A binder at this site has to satisfy two kinds of chemistry at once. Exposed tryptophan, proline and phenylalanine side chains offer nonpolar surface, while the aspartates beside them are costly to bury without a polar partner. The target is a response regulator receiver domain-containing protein from Roseobacteraceae, and the binder is a nanobody. All structures are computed, and every outcome is a prediction drawn from them rather than a measurement.

Target sequence: MSDKITSILVIEDSAADREMFRRVLGQICAADVQVCFAADLATARQRLDEHLVAFIILDNVLPDGRGADFISELAQHRDWQKIPVLVVSDWPTPFMFDKVRNARAKAILSKDDFRAPVIRPYIENIPHAAKRA

Starting nanobody: QVQLQESGGGLVQPGGSLRLSCIASGRTFSISRMGWFRQVPGKERTFVSGIKLRDDSTYYVNSVKGRFTISRDRAKNTVYLQMNSLKPEDTAVYYCAALKRGSVNWYWGQGTQVTVSS

Predicted starting complex, target first:
């Protein structure tokens, strides 16, 4: 059994939006679920290697690429392909629904909809590694 | 229920400027974001610049920062894209886009051609 804490990875380049995500997730997540952040895709890949990531919240417009293309990368990666993804973006790419349909993305939401009642159904069942020994 | 009409496209030499306009009409009271996308034939439509209507905060893709400026006239329901220092790589059809609060599905204008060529 791993001693790693289960993590939600938030990929978002705006500090203000990362703080908003932190606040909302704090209302939902159990104390033993860590929220970790990446401001770009390069850092996101590092977090995926470093943590037991059980869920990804992904903005589409990032300094080093599009979230939509990263969804395809995740779906093809041997170790990351089962991680559920929620896309949360003010600037969703047209045709992003086609990419979501072909990957494990759960939904596409605007940042205005990132509120505890809306988000809770997506993340309330995340496995807790310490509880599932 | 939202109609968008672009104007201001045309042919311009490298280094030149154009100002695009987009007038929104119809049921516009719930629009929270407006912006510009562009499309080169054979490629996906890509984000260029956007403005949030509540606070006028702006966003730009890196390739246009410092050259393009998005702004709006609240009284006229109009969004502008001032495009300076234009390059041949900026040649595309430019689409105005609008997004209602809580939605991820854009309303689109018809597009306006911008051609940057010597």
């Amino acid at each position: 059994m791993s001693d790693k804490i289960t993590s939600i990875l938030v990929i978002e380049d705006s500090a203000a939006d990362r703080e908003m995500f932190r606040r909302v997730l704090g209302q939902i997540c159990a104390a033993d679920v860590q929220v970790c952040f990446a401001a770009d895709l390069a850092t996101a890949r590092q977090r995926l290697d470093e943590h037991l990531v059980a869920f990804i919240i992904l903005d589409n417009v990032l300094p080093d690429g599009r979230g939509a293309d990263f969804i395809s990368e995740l779906a093809q990666h041997r170790d990351w392909q089962k991680i559920p993804v929620l896309v949360v973006s003010d600037w969703p790419t047209p045709f992003m629904f086609d990419k979501v349909r072909n990957a494990r993305a759960k939904a596409i939401l605007s940042k205005d909809d990132f509120r505890a009642p809306v988000i809770r159904p997506y993340i309330e069942n995340i496995p807790h590694a310490a509880k599932r020994a | 229920q939202v109609q968008l009409q672009e104007s201001g496209g045309g042919l311009v030499q490298p280094g030149g400027s154009l100002r695009l306009s987009c007038i929104a009409s119809g049921r516009t009271f719930s629009i929270s974001r407006m912006g510009w996308f562009r499309q080169v034939p054979g490629k996906e439509r890509t984000f260029v610049s956007g403005i949030k209507l509540r606070d006028d905060s702006t966003y730009y893709v890196n390739s246009v920062k410092g050259r393009f400026t998005i702004s709006r006239d609240r009284a006229k329901n109009t969004v502008y894209l001032q495009m300076n220092s234009l390059k041949p790589e900026d040649t595309a059809v430019y689409y105005c886009a609008a997004l209602k609060r809580g939605s991820v599905n854009w309303y689109w204008g018809q597009g306006t051609q911008v051609t940057v060529s010597s």

Numbering runs sequentially along each chain, without an antibody scheme. In the starting model, binder Arg33 forms salt bridges with target Asp90 and Asp112. Binder Phe47, Tyr59 and Trp106 lie against target Trp91, and framework side chains cover target Pro94. Each trial modifies the working design, meaning the best so far.

## Trial 1: positions 101 and 102

Changing arginine 101 to lysine and glycine 102 to arginine, both in CDR3, is predicted to improve binding. Arg101 had no steady contact, and Lys101 only grazes target Asp112. Arg102 forms a salt bridge with target Asp113, which glycine merely brushed. That pairing probably outweighs repulsion from nearby target Arg115. Both substitutions enter the working design.

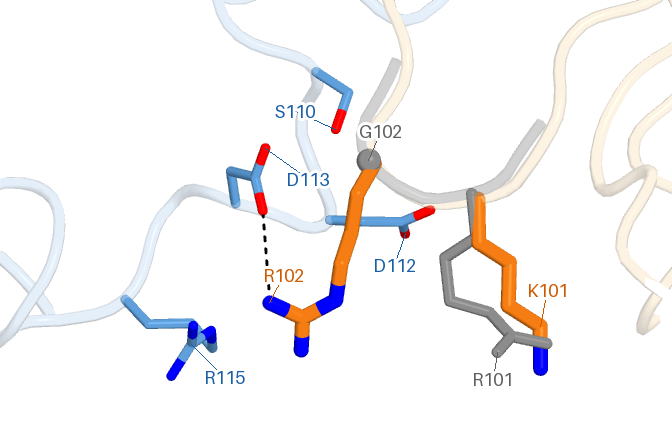
Glycine 102 to arginine and arginine 101 to lysine near target Asp112, Asp113 and Arg115, with old side chains gray, new ones orange and target residues blue. Only one of the repeated predictions is pictured each time, with dashes for its possible hydrogen bonds; a bond that most other predictions lack is treated as absent in the text.

## Trial 2: positions 33 and 105

Arginine 33 to isoleucine with asparagine 105 to proline is predicted to destabilize the complex severely, and both are dropped. The variant cannot be placed reliably. Isoleucine cannot replace the CDR1 arginine's salt bridge to target Asp90, and proline may distort CDR3 where Asn105 met target Phe97.

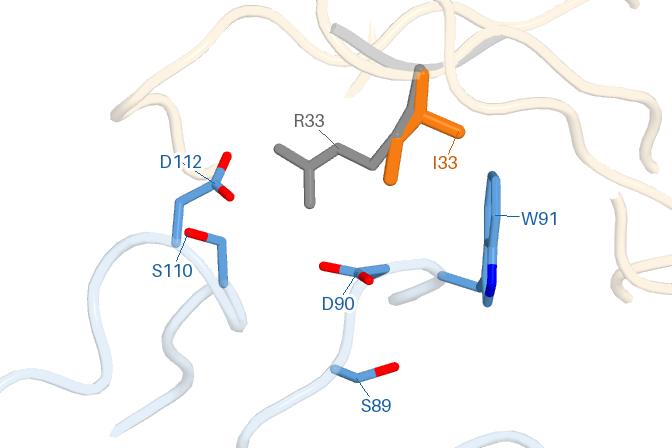
Arginine 33 to isoleucine, overlaid on the earlier pose, near target Asp90 and Trp91.

## Trial 3: positions 33 and 59

With arginine 33 to serine and tyrosine 59 to phenylalanine, predicted binding is greatly reduced. Both new residues still contact target Trp91, but the bridge from position 33 to target Asp90 disappears, and binder Arg102 stops packing against target Asp113. A new bridge from binder Arg54 to target Asp112 apparently cannot compensate. Neither substitution is kept.

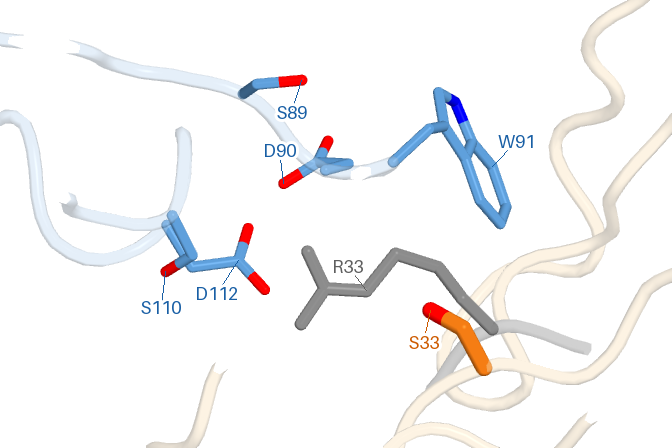
Arginine 33 to serine beside target Asp90, Trp91 and Asp112.

## Trial 4: positions 33 and 102

Arginine 33 to methionine plus arginine 102 to glutamine is expected to hurt badly, so the working design stands. No dependable binding geometry emerges. Both replacements are long but neutral, suggesting that length cannot stand in for the charges facing target Asp90 and Asp113.

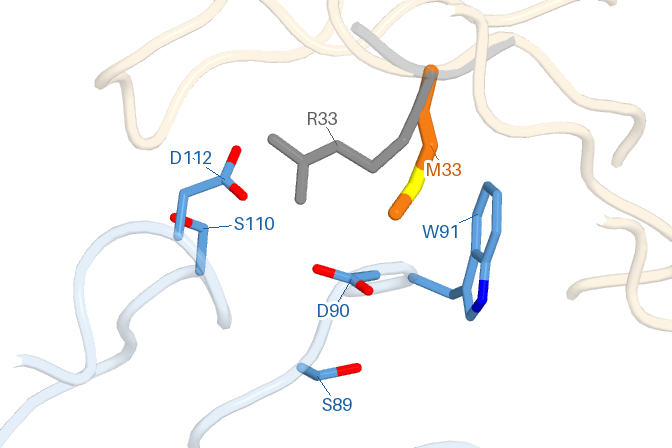
Arginine 33 to methionine, superimposed on the earlier pose, near target Asp90 and Trp91.

## Trial 5: positions 50 and 103

Glycine 50 to serine and serine 103 to proline are together predicted to impair binding sharply, and are discarded. The original residues only skimmed target Trp91 and Ser110, respectively, and the variant's placement is uncertain. Crowding in CDR2 or a stiffened CDR3 is possible, but the contacts do not settle it.

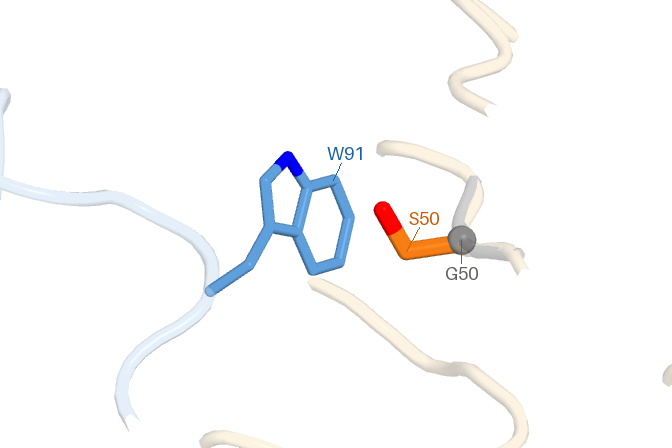
Glycine 50 to serine, overlaid on the earlier pose, beside target Trp91.

## Trial 6: positions 33 and 54

Predicted binding falls steeply with arginine 33 to proline and arginine 54 to serine. The model finds no convincing arrangement, and neither is retained. Arg54 in CDR2 had no steady partner, so suspicion falls on the proline, which removes the bridge to target Asp90 and constrains the backbone.

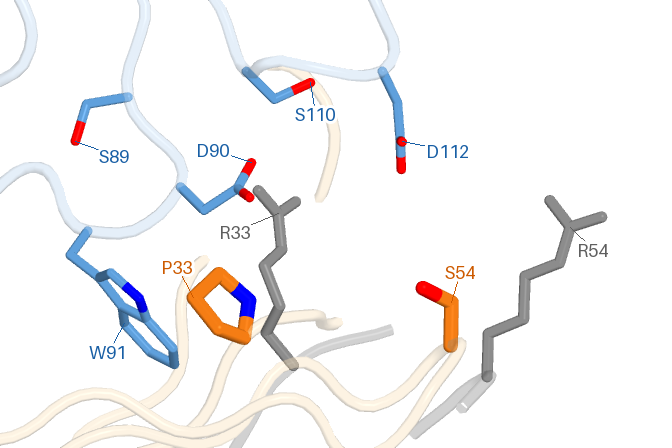
Arginine 33 to proline and arginine 54 to serine, with target Asp90, Trp91 and Asp112.

## Trial 7: positions 32 and 33

Serine 32 to arginine with arginine 33 to threonine is predicted to destabilize the complex greatly, and the pair is set aside. Arg32 takes over the bridge to target Asp90, while Thr33 still touches target Trp91. However, binder Phe47 loses target Val61, and binder Asn62 loses its hydrogen bond to the target Pro63 backbone. Supplying the charge from next door may shift the whole nanobody.

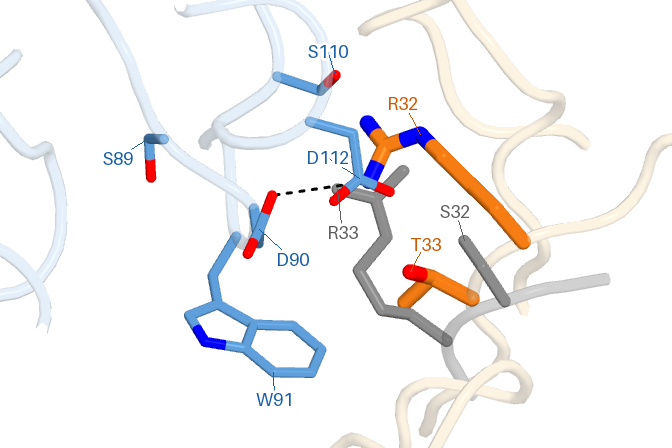
Arginine 33 to threonine and serine 32 to arginine near target Asp90 and Trp91.

## Trial 8: positions 33 and 51

Arginine 33 to histidine and isoleucine 51 to valine are expected to hurt considerably, and are not adopted. The predicted docking is unreliable. Ile51 had only marginal contact with target Trp91, so the likelier cause is that histidine, usually neutral, gives up the salt bridge to target Asp90 with nothing added to replace it.

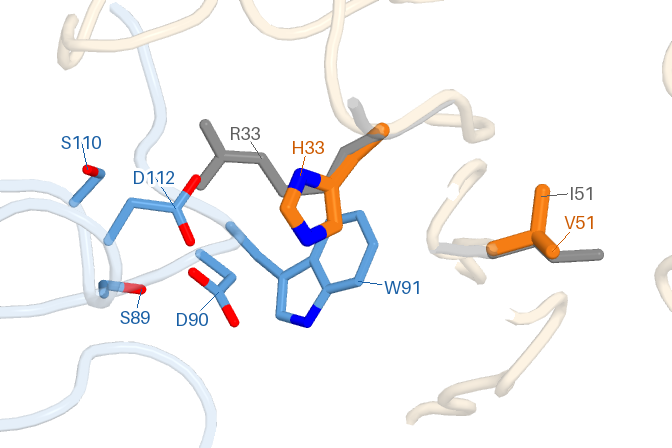
Arginine 33 to histidine and isoleucine 51 to valine, placed on the earlier pose, near target Asp90 and Trp91.

## Trial 9: positions 50 and 101

For glycine 50 to phenylalanine with lysine 101 to arginine, predicted binding is much reduced, and both are rejected. No trustworthy complex results. The starting design already accommodated Arg101, which points toward position 50, where a ring may find no room beside target Trp91.

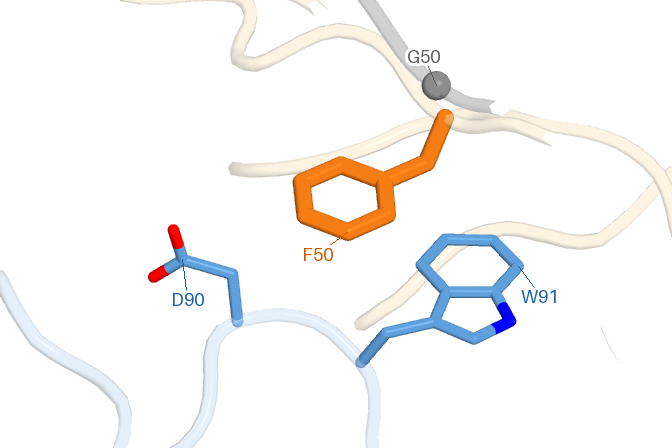
Glycine 50 to phenylalanine beside target Asp90 and Trp91.

## Trial 10: positions 102 and 105

Arginine 102 to glycine with asparagine 105 to glutamine is predicted to impair binding. Gln105 preserves the contact with target Phe97, whereas Gly102 gives up the bridge to target Asp113, the more probable cause. The working design is unchanged.

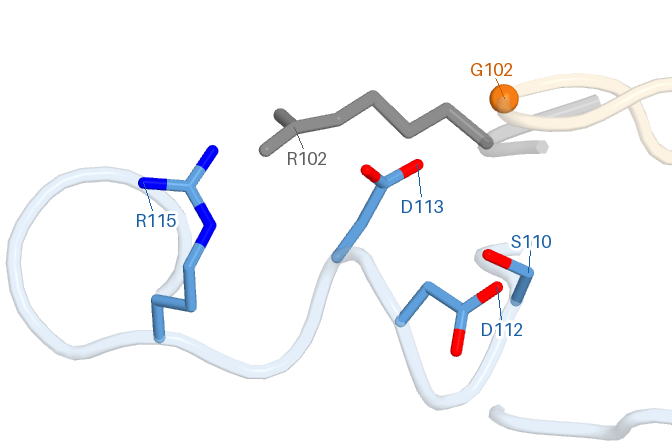
Arginine 102 to glycine near target Asp112, Asp113 and Arg115.

## Trial 11: positions 104 and 106

Valine 104 to leucine and tryptophan 106 to phenylalanine, both in CDR3, are expected to hurt. Leu104 keeps most of valine's contacts but loses target Leu109. Phe106 still lies against target Trp91 and Pro92, yet lacks the indole NH that bonded to the Pro92 backbone. Either loss could matter, and neither substitution stays.

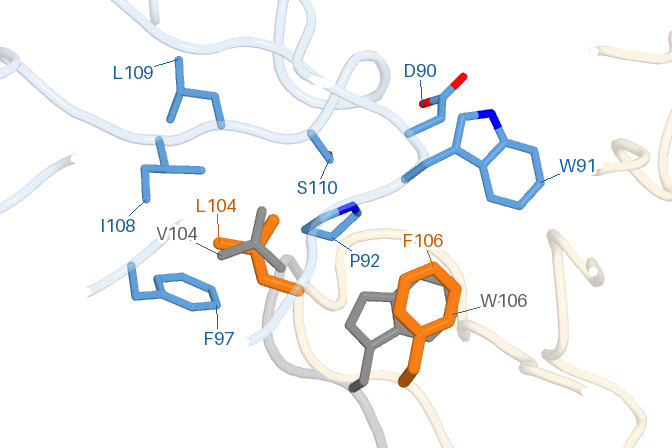
Valine 104 to leucine and tryptophan 106 to phenylalanine among target Trp91, Pro92, Phe97 and Leu109.

## Trial 12: positions 32 and 50

Serine 32 to aspartate plus glycine 50 to asparagine is predicted to destabilize the complex strongly, and goes no further. The binding mode is unresolved. Aspartate brings negative charge where serine grazed target Asp112, and asparagine again adds bulk near target Trp91, so both are plausible culprits.

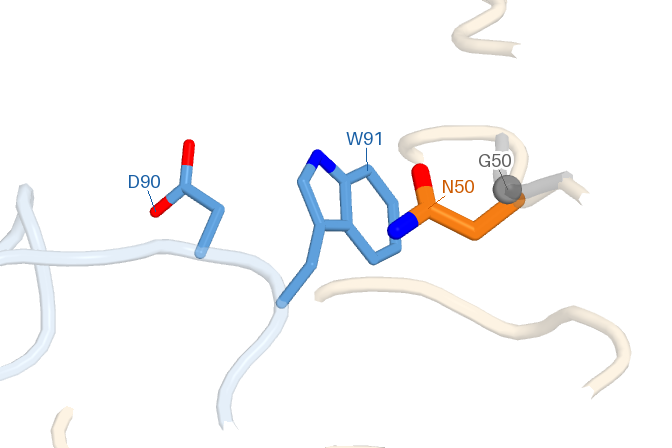
Glycine 50 to asparagine, superimposed on the earlier pose, beside target Asp90 and Trp91.

## Trial 13: positions 33 and 99

With arginine 33 to histidine and leucine 99 to arginine, predicted binding is improved. His33 keeps contact with target Asp90 and Trp91 but forms no salt bridge. In CDR3, Arg99 trades leucine's contact with target Pro92 for a salt bridge and a backbone hydrogen bond to Asp90. The contrast with trial 8 suggests that histidine suits position 33 once another well-placed arginine serves this aspartate. Both substitutions join the working design.

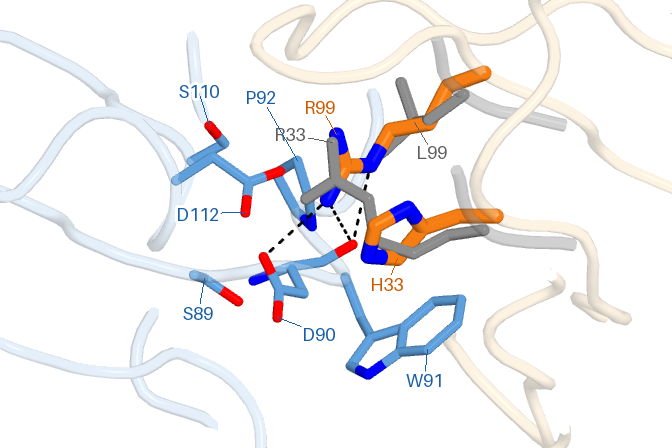
Arginine 33 to histidine and leucine 99 to arginine around target Asp90, Trp91 and Pro92.

## Trial 14: position 102

Arginine 102 to glycine, on its own, is predicted to impair binding severely. The bridge to target Asp113 and the packing against target Asp112 vanish. So do the bridges from binder Arg99 to target Asp90 and from binder Glu44 to target Arg66, suggesting that Arg102 steadies the wider interface. The arginine stays.

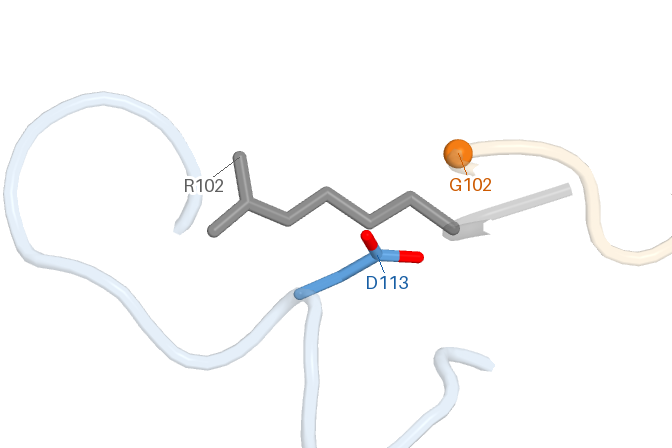
Arginine 102 to glycine beside target Asp113, with the earlier binder overlaid on the new pose.

## Trial 15: positions 33 and 106

Histidine 33 to aspartate with tryptophan 106 to leucine is expected to hurt greatly, and both are dropped. Asp33 puts a like charge beside target Asp90. Leu106 loses the packing against target Trp91 and the hydrogen bond to the target Pro92 backbone. Binder Arg99 gains a bridge to target Asp112, apparently too little to offset these changes.

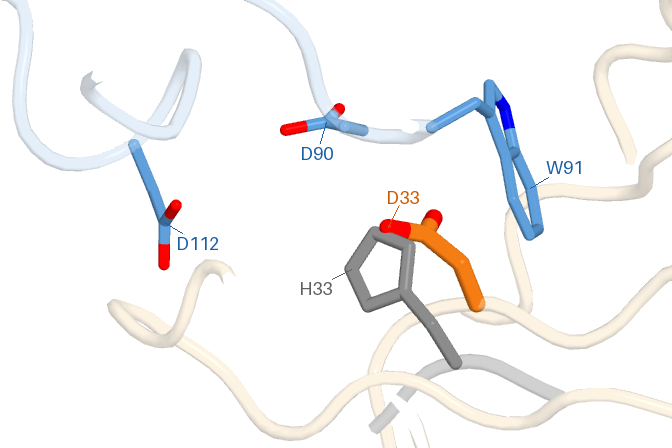
Histidine 33 to aspartate near target Asp90, Trp91 and Asp112.

## Trial 16: positions 33 and 101

Histidine 33 to tyrosine and lysine 101 to arginine leave predicted binding essentially unchanged, so the working design remains. Tyr33 keeps histidine's packing and adds a hydrogen bond to target Asp112, while Arg101 forms a salt bridge with the same aspartate. The contacts do not explain why these additions bring no gain.

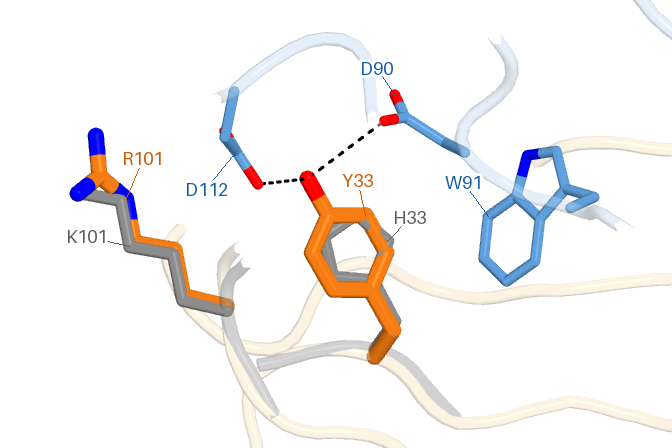
Histidine 33 to tyrosine and lysine 101 to arginine near target Asp90, Trp91 and Asp112.

## Trial 17: positions 33 and 59

Predicted binding is sharply reduced by histidine 33 to leucine with tyrosine 59 to isoleucine, and neither is kept. The variant has no well-defined placement. Both original residues lay against target Trp91, and branched, wholly nonpolar replacements may fit poorly around a ring with acidic neighbours.

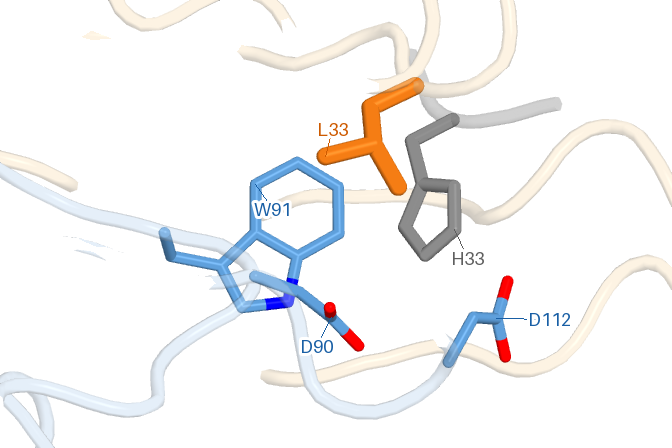
Histidine 33 to leucine near target Asp90, Trp91 and Asp112.

## Trial 18: position 59

Tyrosine 59 to lysine is predicted to stabilize the complex. This CDR2 position keeps its contact with target Trp91, adds packing against target Val61 and forms a salt bridge with target Asp13. Lysine probably suits it because the hydrocarbon stem covers nonpolar surface while the charged tip reaches the acid. The substitution is carried forward.

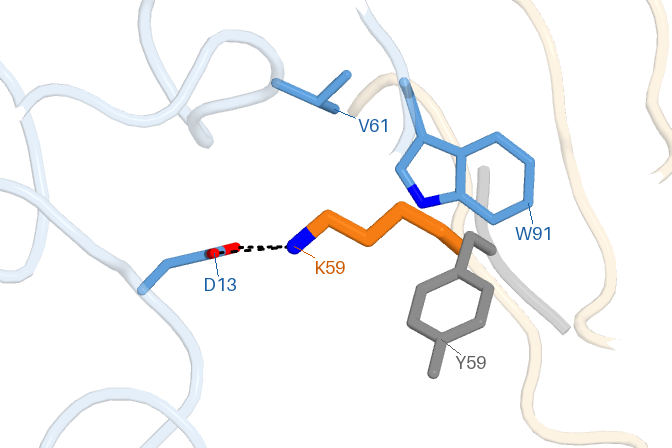
Tyrosine 59 to lysine with target Asp13, Val61 and Trp91.

## What the predictions favor

The best design comes from trial 18 and carries His33, Lys59, Arg99, Lys101 and Arg102. Its interface is modelled with confidence, and its predicted binding is far better than that of the starting nanobody.

Final sequence: QVQLQESGGGLVQPGGSLRLSCIASGRTFSISHMGWFRQVPGKERTFVSGIKLRDDSTKYVNSVKGRFTISRDRAKNTVYLQMNSLKPEDTAVYYCAARKKRSVNWYWGQGTQVTVSS

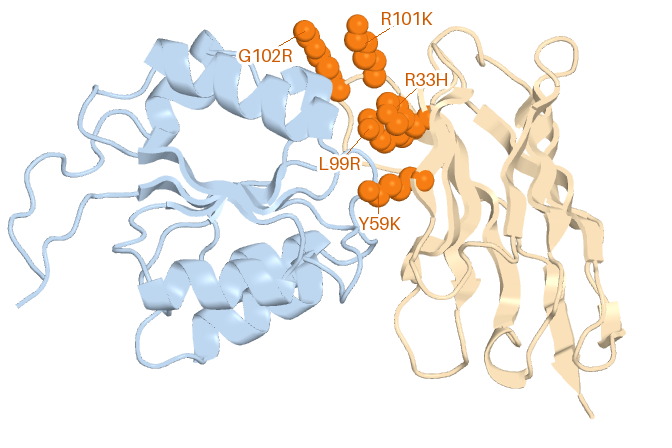
The final complex, with the target pale blue, the binder pale orange and side chains that differ from the start as orange spheres.

The predictions favor long, positively charged binder side chains at the target's aspartates: Arg102 at Asp113, Lys59 at Asp13, and Arg99 alongside Lys52 at Asp90. Single substitutions support the first two directly. With Arg99 present, a polar ring at binder position 33, histidine or tyrosine, fits against target Asp90 and Trp91.

In the nonpolar centre, the models favor keeping binder Trp106, which both covers target Trp91 and bonds to the target Pro92 backbone, and binder Val104 against target Phe97, Ile108 and Leu109. Framework Phe47 rests on target Val61 and Trp91, while binder Phe37, Arg45 and Trp108 cover target Pro94.

The predictions disfavor removing Arg102, or removing Arg33 without a well-placed replacement charge. They also argue against acids at binder positions 32 and 33, anything larger than glycine at 50, a smaller residue at 106 and prolines in the contacting loops, although each of those was tested only alongside another substitution.